Fitting an antibody to a charged patch of carboxymuconolactone decarboxylase

A surface that mixes acids and bases is awkward to bind, because a charge that attracts one residue may repel its neighbor. This mostly helical site on a bacterial carboxymuconolactone decarboxylase poses that problem for an antibody Fv. All structures and binding changes described here are computed, not measured in the lab.

The target: MFDRFEKGLEQRKATLGADYVEANLAKADDFNRPFQEAMTEWCWGFGWGDEAIDAPTRSLMNLAMIGALGKMHEWELHCKGALRNGVTKEQIRAACHIVAIYAGVPAGVDCFRSARKVLEEAGEL

The starting antibody: VH: EVQLVESGGGLVQPGGSLRLSCAASGFKLKFYIISWVRQAPGKGLEWVASIYPVKKKIDYADSVKGRFTISADTSKNTAYLQMNSLRAEDTAVYYCARSEPYFNEIDLWGQGTLVTVSS VL: DIQMTQSPSSLSASVGDRVTITCRASQDIERKLAWYQQKPGKAPKLLIYSASFLQSGVPSRFSGSGSGTDFTLTISSLQPEDFATYYCQQLRIPPYTFGQGTKVEIK

Computed backbone of the complex, before any changes:
């Protein structure tokens, strides 16, 4: 567990993109650095390091939860991360449907709009 | 500043071997796809091989499969192309190239290193 | 393997002309296509990714379109610095093949 931060940083970069993560960490200051470090260690190290759920499945779960919360900037980041982790566009569509069913159609519409943006940029649509 | 620097090109006889190096700076290459792309004199671009170290995924062009080996040493931040059983048609400038995982377009190129295979 | 065919192989045009270069894939590559510019003695440079998205720092006179098998790179008003060879590359299935190139010469 002493290297949980380093394992978390590796997973965060592999999922969200190394350039994006490095830019975020470079912008960290005394106010938010403790949060950035804690998030990297706990979310990405502890959570994503739990092998009971593989990375593609964890990405799909995150898309559903973040979509339900309406956090669409984070949704787009994780949608790109889902693609990096091997999630298909058909699986992303299915996640958007789950959000619509259990969190409401307007939330699902937001997810579909954001999914289209990400998928078009990735050459999938 | 991010960059890729190739080295190891030169003159070699047919049937010979050569190892190219691609040193990355300003980023950790383990998080990217690293490719070799070659260009014969006066000819177009030909993709040769790619490696994504994190996923241990390697792909080769049919023309080099079995003769070339791409590898990466993440502790040295360097990728390699071991070229064996070289032929005259392998004569080219060899570029090292970087791509974001999944997206694959090449967003960073090295300057190239010339490999000449002749008697 | 997916073969990429560019047309034309070369062209001559004047500064200010609209230039269109086409790229055809031998099978469906969705929108997984990139366009590169290469000047003599230099490494290639990315212009367009995912068929139509402009790379950061590339002038807006460059644009791309298409999906499936037929793709187009357009230079809306040719400039002297656009004298180069242009390549498309499919990025759907290894081997990630390039087109043979289109040389643009300025009269």
């Amino acid at each position: 567990m002493f290297d949980r931060f380093e394992k978390g940083l590796e997973q965060r970069k592999a999922t969200l993109g190394a350039d994006y993560v490095e830019a975020n960490l470079a912008k960290a200051d005394d106010f938010n650095r403790p949060f950035q470090e804690a998030m990297t260690e706990w979310c990405w190290g502890f959570g994503w390091g739990d092998e009971a759920i593989d990375a593609p499945t964890r990405s799909l779960m995150n898309l559903a939860m973040i979509g339900a919360l309406g956090k669409m900037h984070e949704w787009e980041l994780h949608c790109k991360g889902a693609l990096r982790n091997g999630v298909t566009k058909e699986q992303i569509r299915a996640a958007c449907h789950i959000v619509a069913i259990y969190a409401g159609v307007p939330a699902g519409v937001d997810c579909f709009r954001s999914a289209r943006k990400v998928l078009e940029e990735a050459g999938e649509l | 500043e991010v960059q890729l620097v190739e080295s190891g090109g030169g003159l070699v006889q047919p049937g010979g071997s050569l190892r190219l190096s691609c040193a990355a700076s300003g980023f950790k290459l383990k998080f990217y796809i690293i490719s070799w792309v070659r260009q014969a004199p006066g000819k177009g671009l030909e993709w040769v091989a790619s490696i994504y170290p994190v996923k241990k995924k390697i792909d080769y062009a049919d023309s080099v499969k079995g003769r070339f080996t791409i590898s990466a040493d993440t502790s040295k931040n360097t990728a390699y192309l071991q070229m064996n059983s070289l032929r005259a048609e392998d004569t080219a400038v060899y570029y090292c190239a970087r791509s974001e995982p999944y997206f694959n377009e090449i967003d960073l190129w090295g300057q190239g290193t010339l490999v000449t295979v002749s008697s | 393997d997916i073969q990429m065919t560019q047309s034309p192989s070369s062209l001559s045009a004047s500064v200010g002309d609209r230039v269109t270069i086409t790229c055809r894939a031998s099978q469906d590559i969705e929108r997984k296509l990139a366009w590169y510019q290469q000047k003599p003695g230099k490494a290639p440079k990315l212009l367009i990714y995912s068929a139509s998205f402009l790379q950061s720092g590339v002038p807006s006179r460059f644009s791309g379109s298409g999906s499936g098998t037929d793709f187009t790179l357009t230079i809306s008003s040719l400039q002297p610095e656009d004298f180069a060879t242009y390549y498309c590359q499919q990025l759907r299935i290894p081997p990630y093949t390039f087109g043979q190139g289109t040389k643009v010469e300025i009269k």

Antibody residues are labeled VH or VL and numbered sequentially along each chain. Each step makes substitutions in the reference, the best design so far, and is compared with it.

Step 1 puts aspartate in place of VH Glu100 and glycine in place of VH Pro101. The glutamate forms a salt bridge with target Arg84 but lies near the like-charged Asp19, while the proline grazes Arg84. Predicted affinity increases, and this becomes the reference. The shorter acid keeps the bridge without crowding Asp19, and contacts appear at target Ala14 and Asn85 as a few others fade. Reduced repulsion is a likely reason, though glycine's flexibility may also contribute.

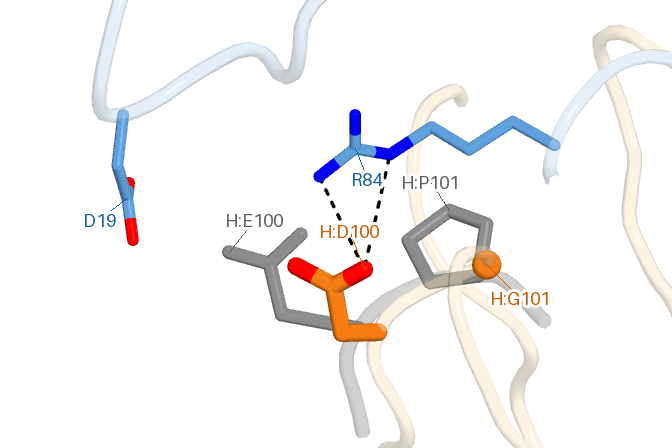
Aspartate at VH 100 and glycine at VH 101 with target Asp19 and Arg84, showing old side chains gray, new ones orange and the target blue. These views use one predicted model apiece and draw its polar contacts as dashes; the text goes by what most predictions agree on, which may be fewer bonds.

Step 2 tries serine in place of VH Asp100, the partner of target Arg84, and asparagine in place of VL Tyr49, which brushes target Glu121. The predicted loss is large, with no reliable binding pose. Losing the salt bridge is a plausible cause.

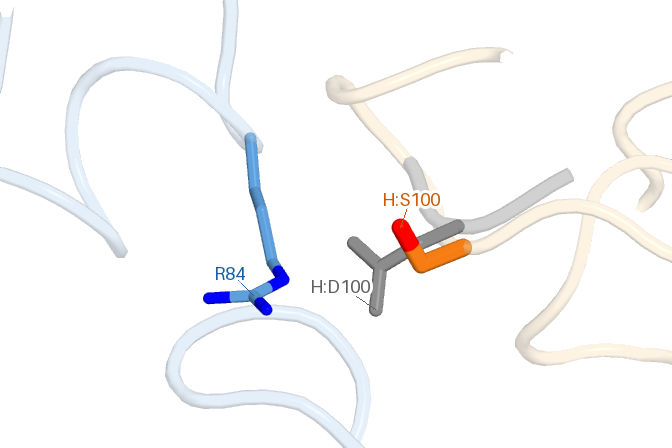
Serine in place of VH Asp100, with target Arg84.

Step 3 places histidine at VH Tyr32 and VL Lys32, aspartate at VH Lys55 and tyrosine at VL Glu30. In that order, the old residues bond with target Asp19, Glu124, Asn85 and Lys89. Predicted affinity decreases sharply, and the antibody's placement becomes uncertain. Disturbing so many polar pairings at once may be too much.

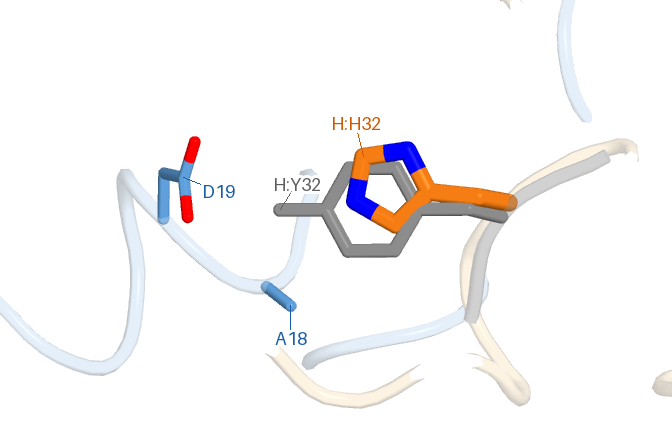
Histidine in place of VH Tyr32, with target Ala18 and Asp19.

In step 4, isoleucine replaces both VH Phe103, which skims target Glu121, and VL Lys32, which bridges to target Glu124. A large predicted loss follows. No dependable complex emerges, perhaps because isoleucine cannot supply the lysine's charge.

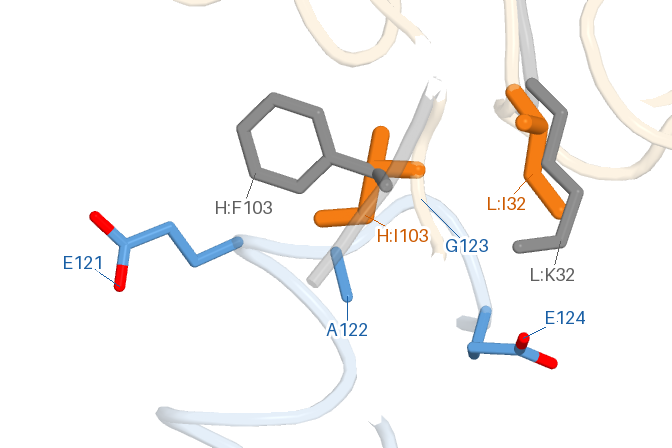
Isoleucines at VL 32 and VH 103, with target Glu121 through Glu124.

Step 5 puts methionine in place of VH Tyr102, which lies against target Lys80, Leu83, Arg84, Val118 and Ala122. Threonine also replaces VL Ser50, which hydrogen-bonds to the target backbone at Glu121 and Gly123. Predicted affinity decreases. Methionine holds only Lys80 and Arg84, and threonine loses the Gly123 bond, so either poorer fit could be responsible.

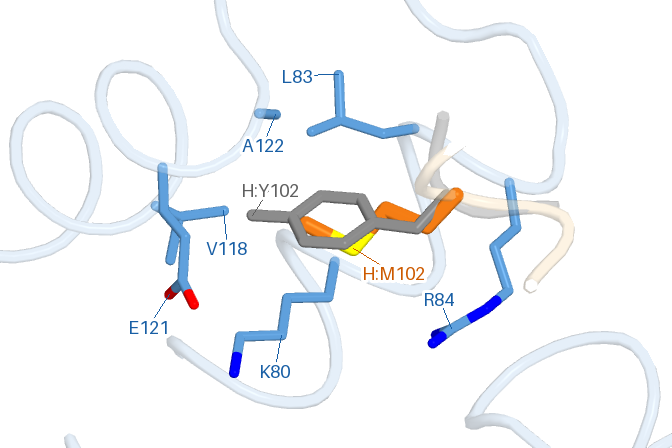
Methionine in place of VH Tyr102, with target Lys80, Leu83, Arg84 and Val118.

Step 6 puts alanine in place of that backbone-binding VL Ser50 and isoleucine in place of VL Phe53, which rests on target Glu120 and Glu121. The result is a predicted loss. Alanine has no hydroxyl for the backbone bonds and isoleucine reaches only Glu121, which together probably loosens the hold.

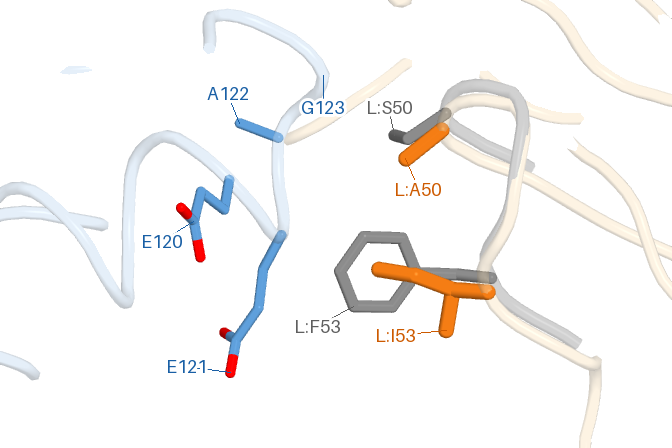
Alanine at VL 50 and isoleucine at VL 53, with target Glu120 through Gly123.

Step 7 brings serine to VH Lys30 and lysine to VH Asp100, replacing the partners of target Glu10 and Arg84. Lysine also replaces VL Arg31, which bonds to the target's C-terminal backbone, and leucine replaces VL Phe53 over target Glu120 and Glu121. Predicted affinity decreases steeply, leaving the pose unresolved. A positive charge facing Arg84 is one likely problem.

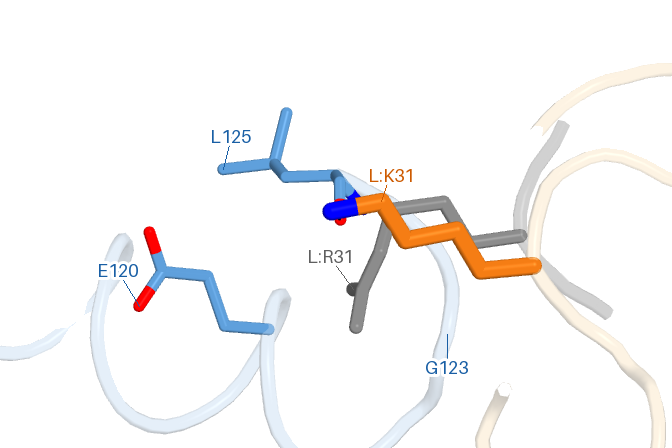
Lysine in place of VL Arg31, with target Glu120, Gly123 and Leu125.

Step 8 puts phenylalanine in place of VH Tyr32 and glycine in place of VH Asp100, which pair with target Asp19 and Arg84. The backbone binders VL Arg31 and VL Ser50 become valine and phenylalanine. There is a large predicted loss and no trustworthy pose. Each substitution removes a polar group used at the interface, which may explain it.

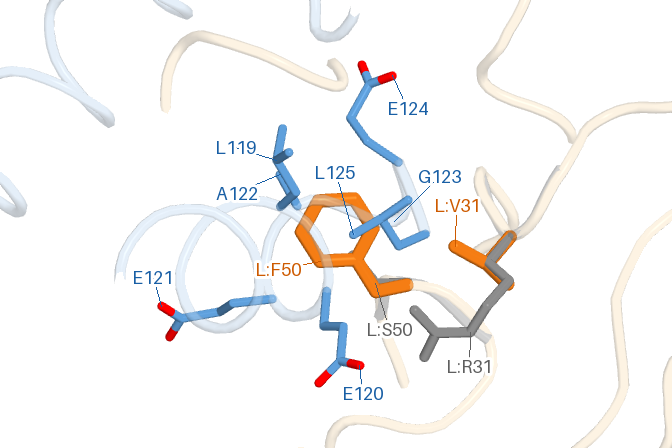
Valine at VL 31 and phenylalanine at VL 50, with target Leu119 through Leu125.

Step 9 sets phenylalanine in place of VH Gly101, in light contact with target Arg84, and glycine in place of VL Ser50, bonded to target Glu121 and Gly123. Predicted affinity decreases greatly. The modelled arrangement is uncertain, but the ring may crowd the loop while the serine's bonds go missing.

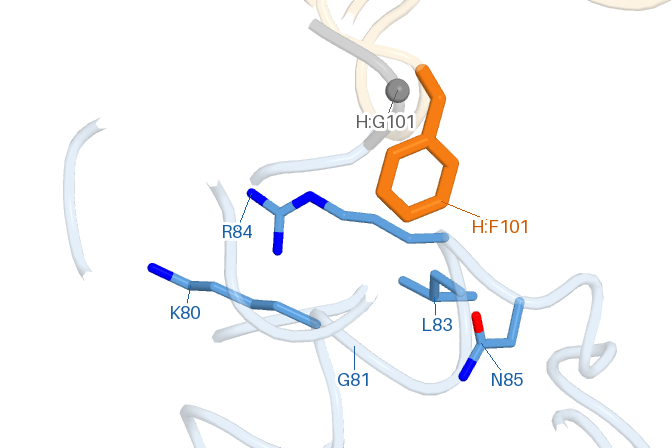
Phenylalanine in place of VH Gly101, with target Lys80, Leu83 and Arg84.

In step 10, leucine replaces both VH Phe103 and VL Glu30. The phenylalanine only skims target Glu121, while the glutamate bridges to target Lys89 but sits near Glu124. This brings a predicted gain, and both leucines are carried forward. VH Leu103 settles against target Ala122 and VL Leu30 against target Glu124. Better packing and less repulsion seem to outweigh the lost bridge.

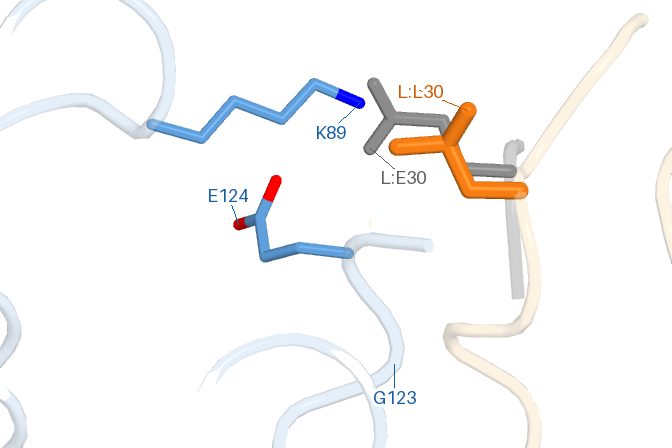
Leucine in place of VL Glu30, with target Lys89, Gly123 and Glu124.

Step 11 puts glutamine in place of VH Tyr32, alanine in place of VH Tyr52, and proline in place of VH Lys55 and Asp100. VH Tyr52 grazes target Ala14 and Arg84, and the others bond with target Asp19, Asn85 and Arg84. The predicted loss is severe, with no clear binding mode. The prolines may distort their loops as well as removing polar contacts.

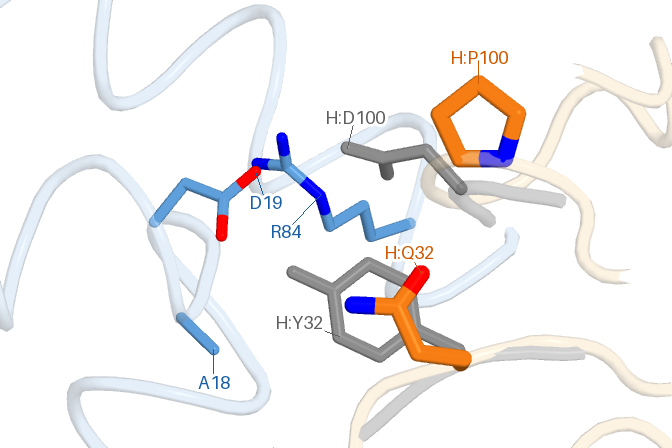
Glutamine at VH 32 and proline at VH 100, with target Ala18, Asp19 and Arg84.

Step 12 puts arginine in place of VH Lys55, bonded to target Asn85, and tyrosine in place of VL Phe53, on target Glu120 and Glu121. VH Asn104 and VL Pro94, neither in lasting contact, become lysine and tyrosine. Predicted affinity increases, and all four join the reference. Arginine keeps the hydrogen bond and adds packing, VL Tyr53 retains both glutamates, and VH Leu103 now reaches target Glu121. The fit seems closer, but no single substitution can be credited.

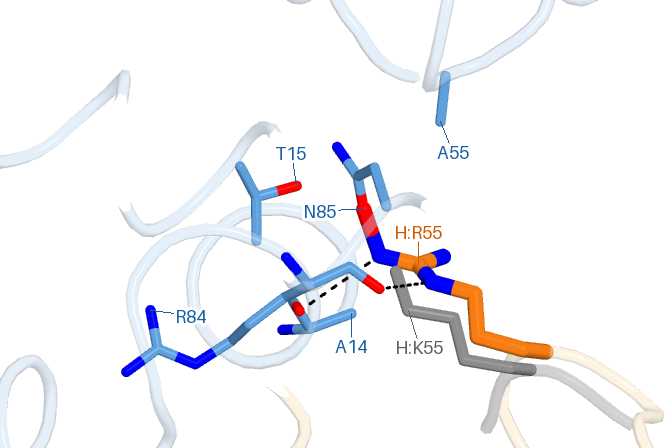
Arginine in place of VH Lys55, with target Ala14, Arg84 and Asn85.

Step 13 tries arginine in place of VH Lys57 and methionine in place of VH Ile106, neither of which steadily touches the target. Predicted affinity decreases. The new residues also make no lasting contact, but VH Leu103 loses target Glu121, suggesting an indirect effect.

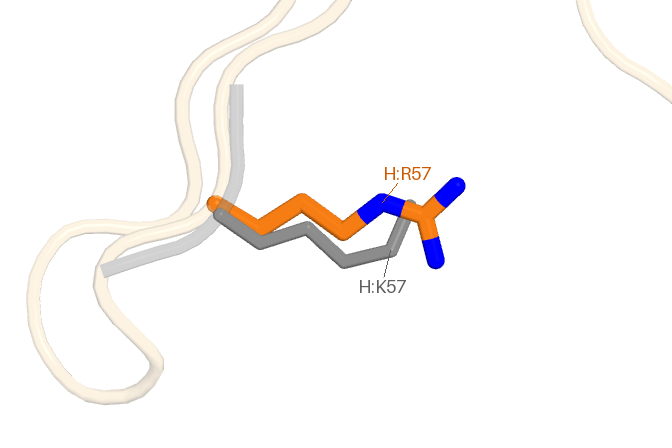
Arginine in place of VH Lys57.

Step 14 pairs methionine in place of VH Ile106 with serine in place of VH Glu105, also without a regular target partner. This gives a predicted loss. Neither engages the target, yet VH Leu103 slips off target Ala122. The methionine shared with step 13 may alter the loop's shape, though it is never tested alone.

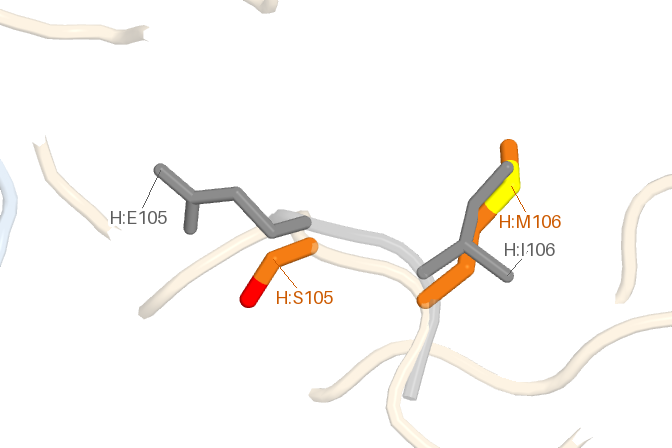
Serine at VH 105 and methionine at VH 106.

Step 15 puts serine in place of VH Tyr102, whose target contacts include Leu83, Arg84 and Val118, and glutamate in place of VL Tyr53, on target Glu120 and Glu121. Predicted affinity decreases sharply. Serine holds only Arg84, and the glutamate hardly reaches Glu121. Lost aromatic packing and an acid facing acids probably both count.

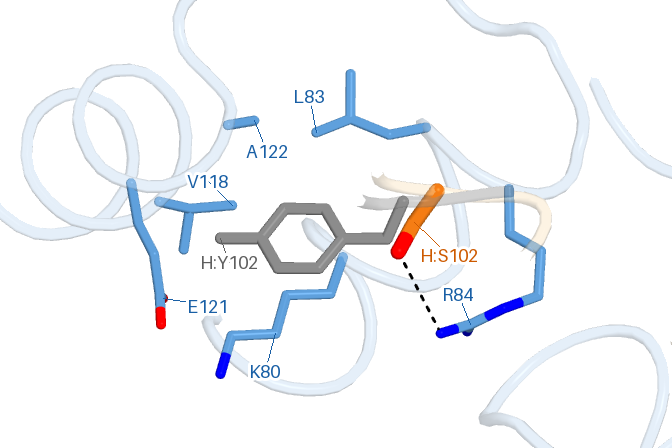
Serine in place of VH Tyr102, with target Leu83, Arg84, Val118 and Ala122.

Step 16 places aspartate at VH Lys28 and Tyr52, glutamine at VH Arg55 and tyrosine at VL Leu91. The arginine bonds to target Asn85, VH Tyr52 brushes target Arg84, and the others lack stable contacts. Predicted affinity is essentially unchanged, so the reference stays. Glutamine lies against target Asn85 and Gly86 without the hydrogen bond, suggesting that this bond is dispensable.

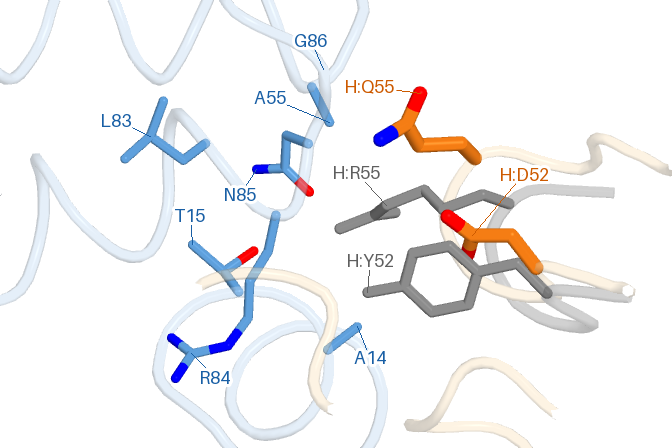
Glutamine at VH 55 and aspartate at VH 52, with target Arg84, Asn85 and Gly86.

In step 17, methionine replaces VH Tyr52 and Asp100, and leucine replaces VH Arg55 and Gly101. The aspartate and arginine bond with target Arg84 and Asn85, while the other two touch Arg84 lightly. A large predicted loss results, without a credible pose. The missing salt bridge and added bulk beside it are likely contributors.

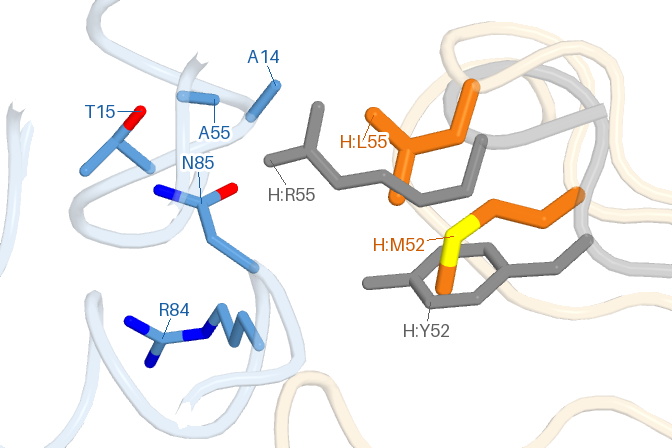
Leucine at VH 55 and methionine at VH 52, with target Ala14, Arg84 and Asn85.

The best design is the reference from step 12, which carries the substitutions of steps 1, 10 and 12 and shows a large predicted gain over the start.

Its sequence: VH: EVQLVESGGGLVQPGGSLRLSCAASGFKLKFYIISWVRQAPGKGLEWVASIYPVRKKIDYADSVKGRFTISADTSKNTAYLQMNSLRAEDTAVYYCARSDGYLKEIDLWGQGTLVTVSS VL: DIQMTQSPSSLSASVGDRVTITCRASQDILRKLAWYQQKPGKAPKLLIYSASYLQSGVPSRFSGSGSGTDFTLTISSLQPEDFATYYCQQLRIYPYTFGQGTKVEIK

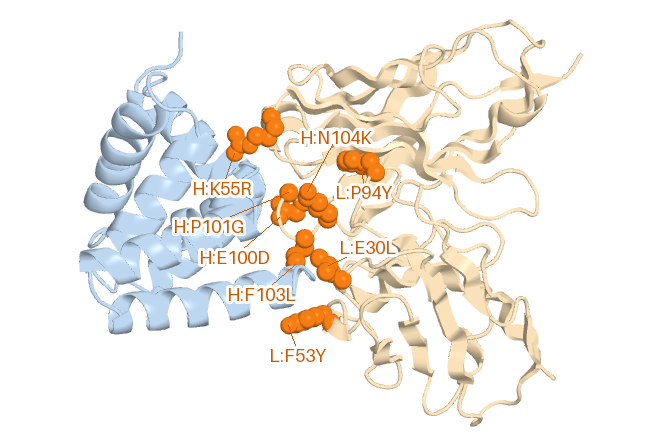
The final complex, with the target pale blue, the antibody pale orange and side chains that differ from the start as orange spheres.

The predictions favor a short acid at VH 100 facing target Arg84, glycine beside it, and tyrosine at VH 102 spanning target Leu83 and Val118. At the target's acidic C-terminus, they favor VL Lys32 for a salt bridge, VL Arg31 and Ser50 for backbone hydrogen bonds, an aromatic ring at VL 53, and leucines at VL 30 and VH 103. VH Lys30, Phe31 and Tyr32 cover the target from Glu10 to Asp19 with a charge, a ring and a hydrogen bond, while VH 55 appears more tolerant.

Because substitutions always come in groups, these preferences are inferences. The predictions argue against acids near the target's own acids, bulk at VH 101, smaller residues at VH 102, and stripping away the polar groups that hold target Arg84 and the C-terminal backbone. They also suggest care at VH Ile106, which may support the binding loop without touching the target.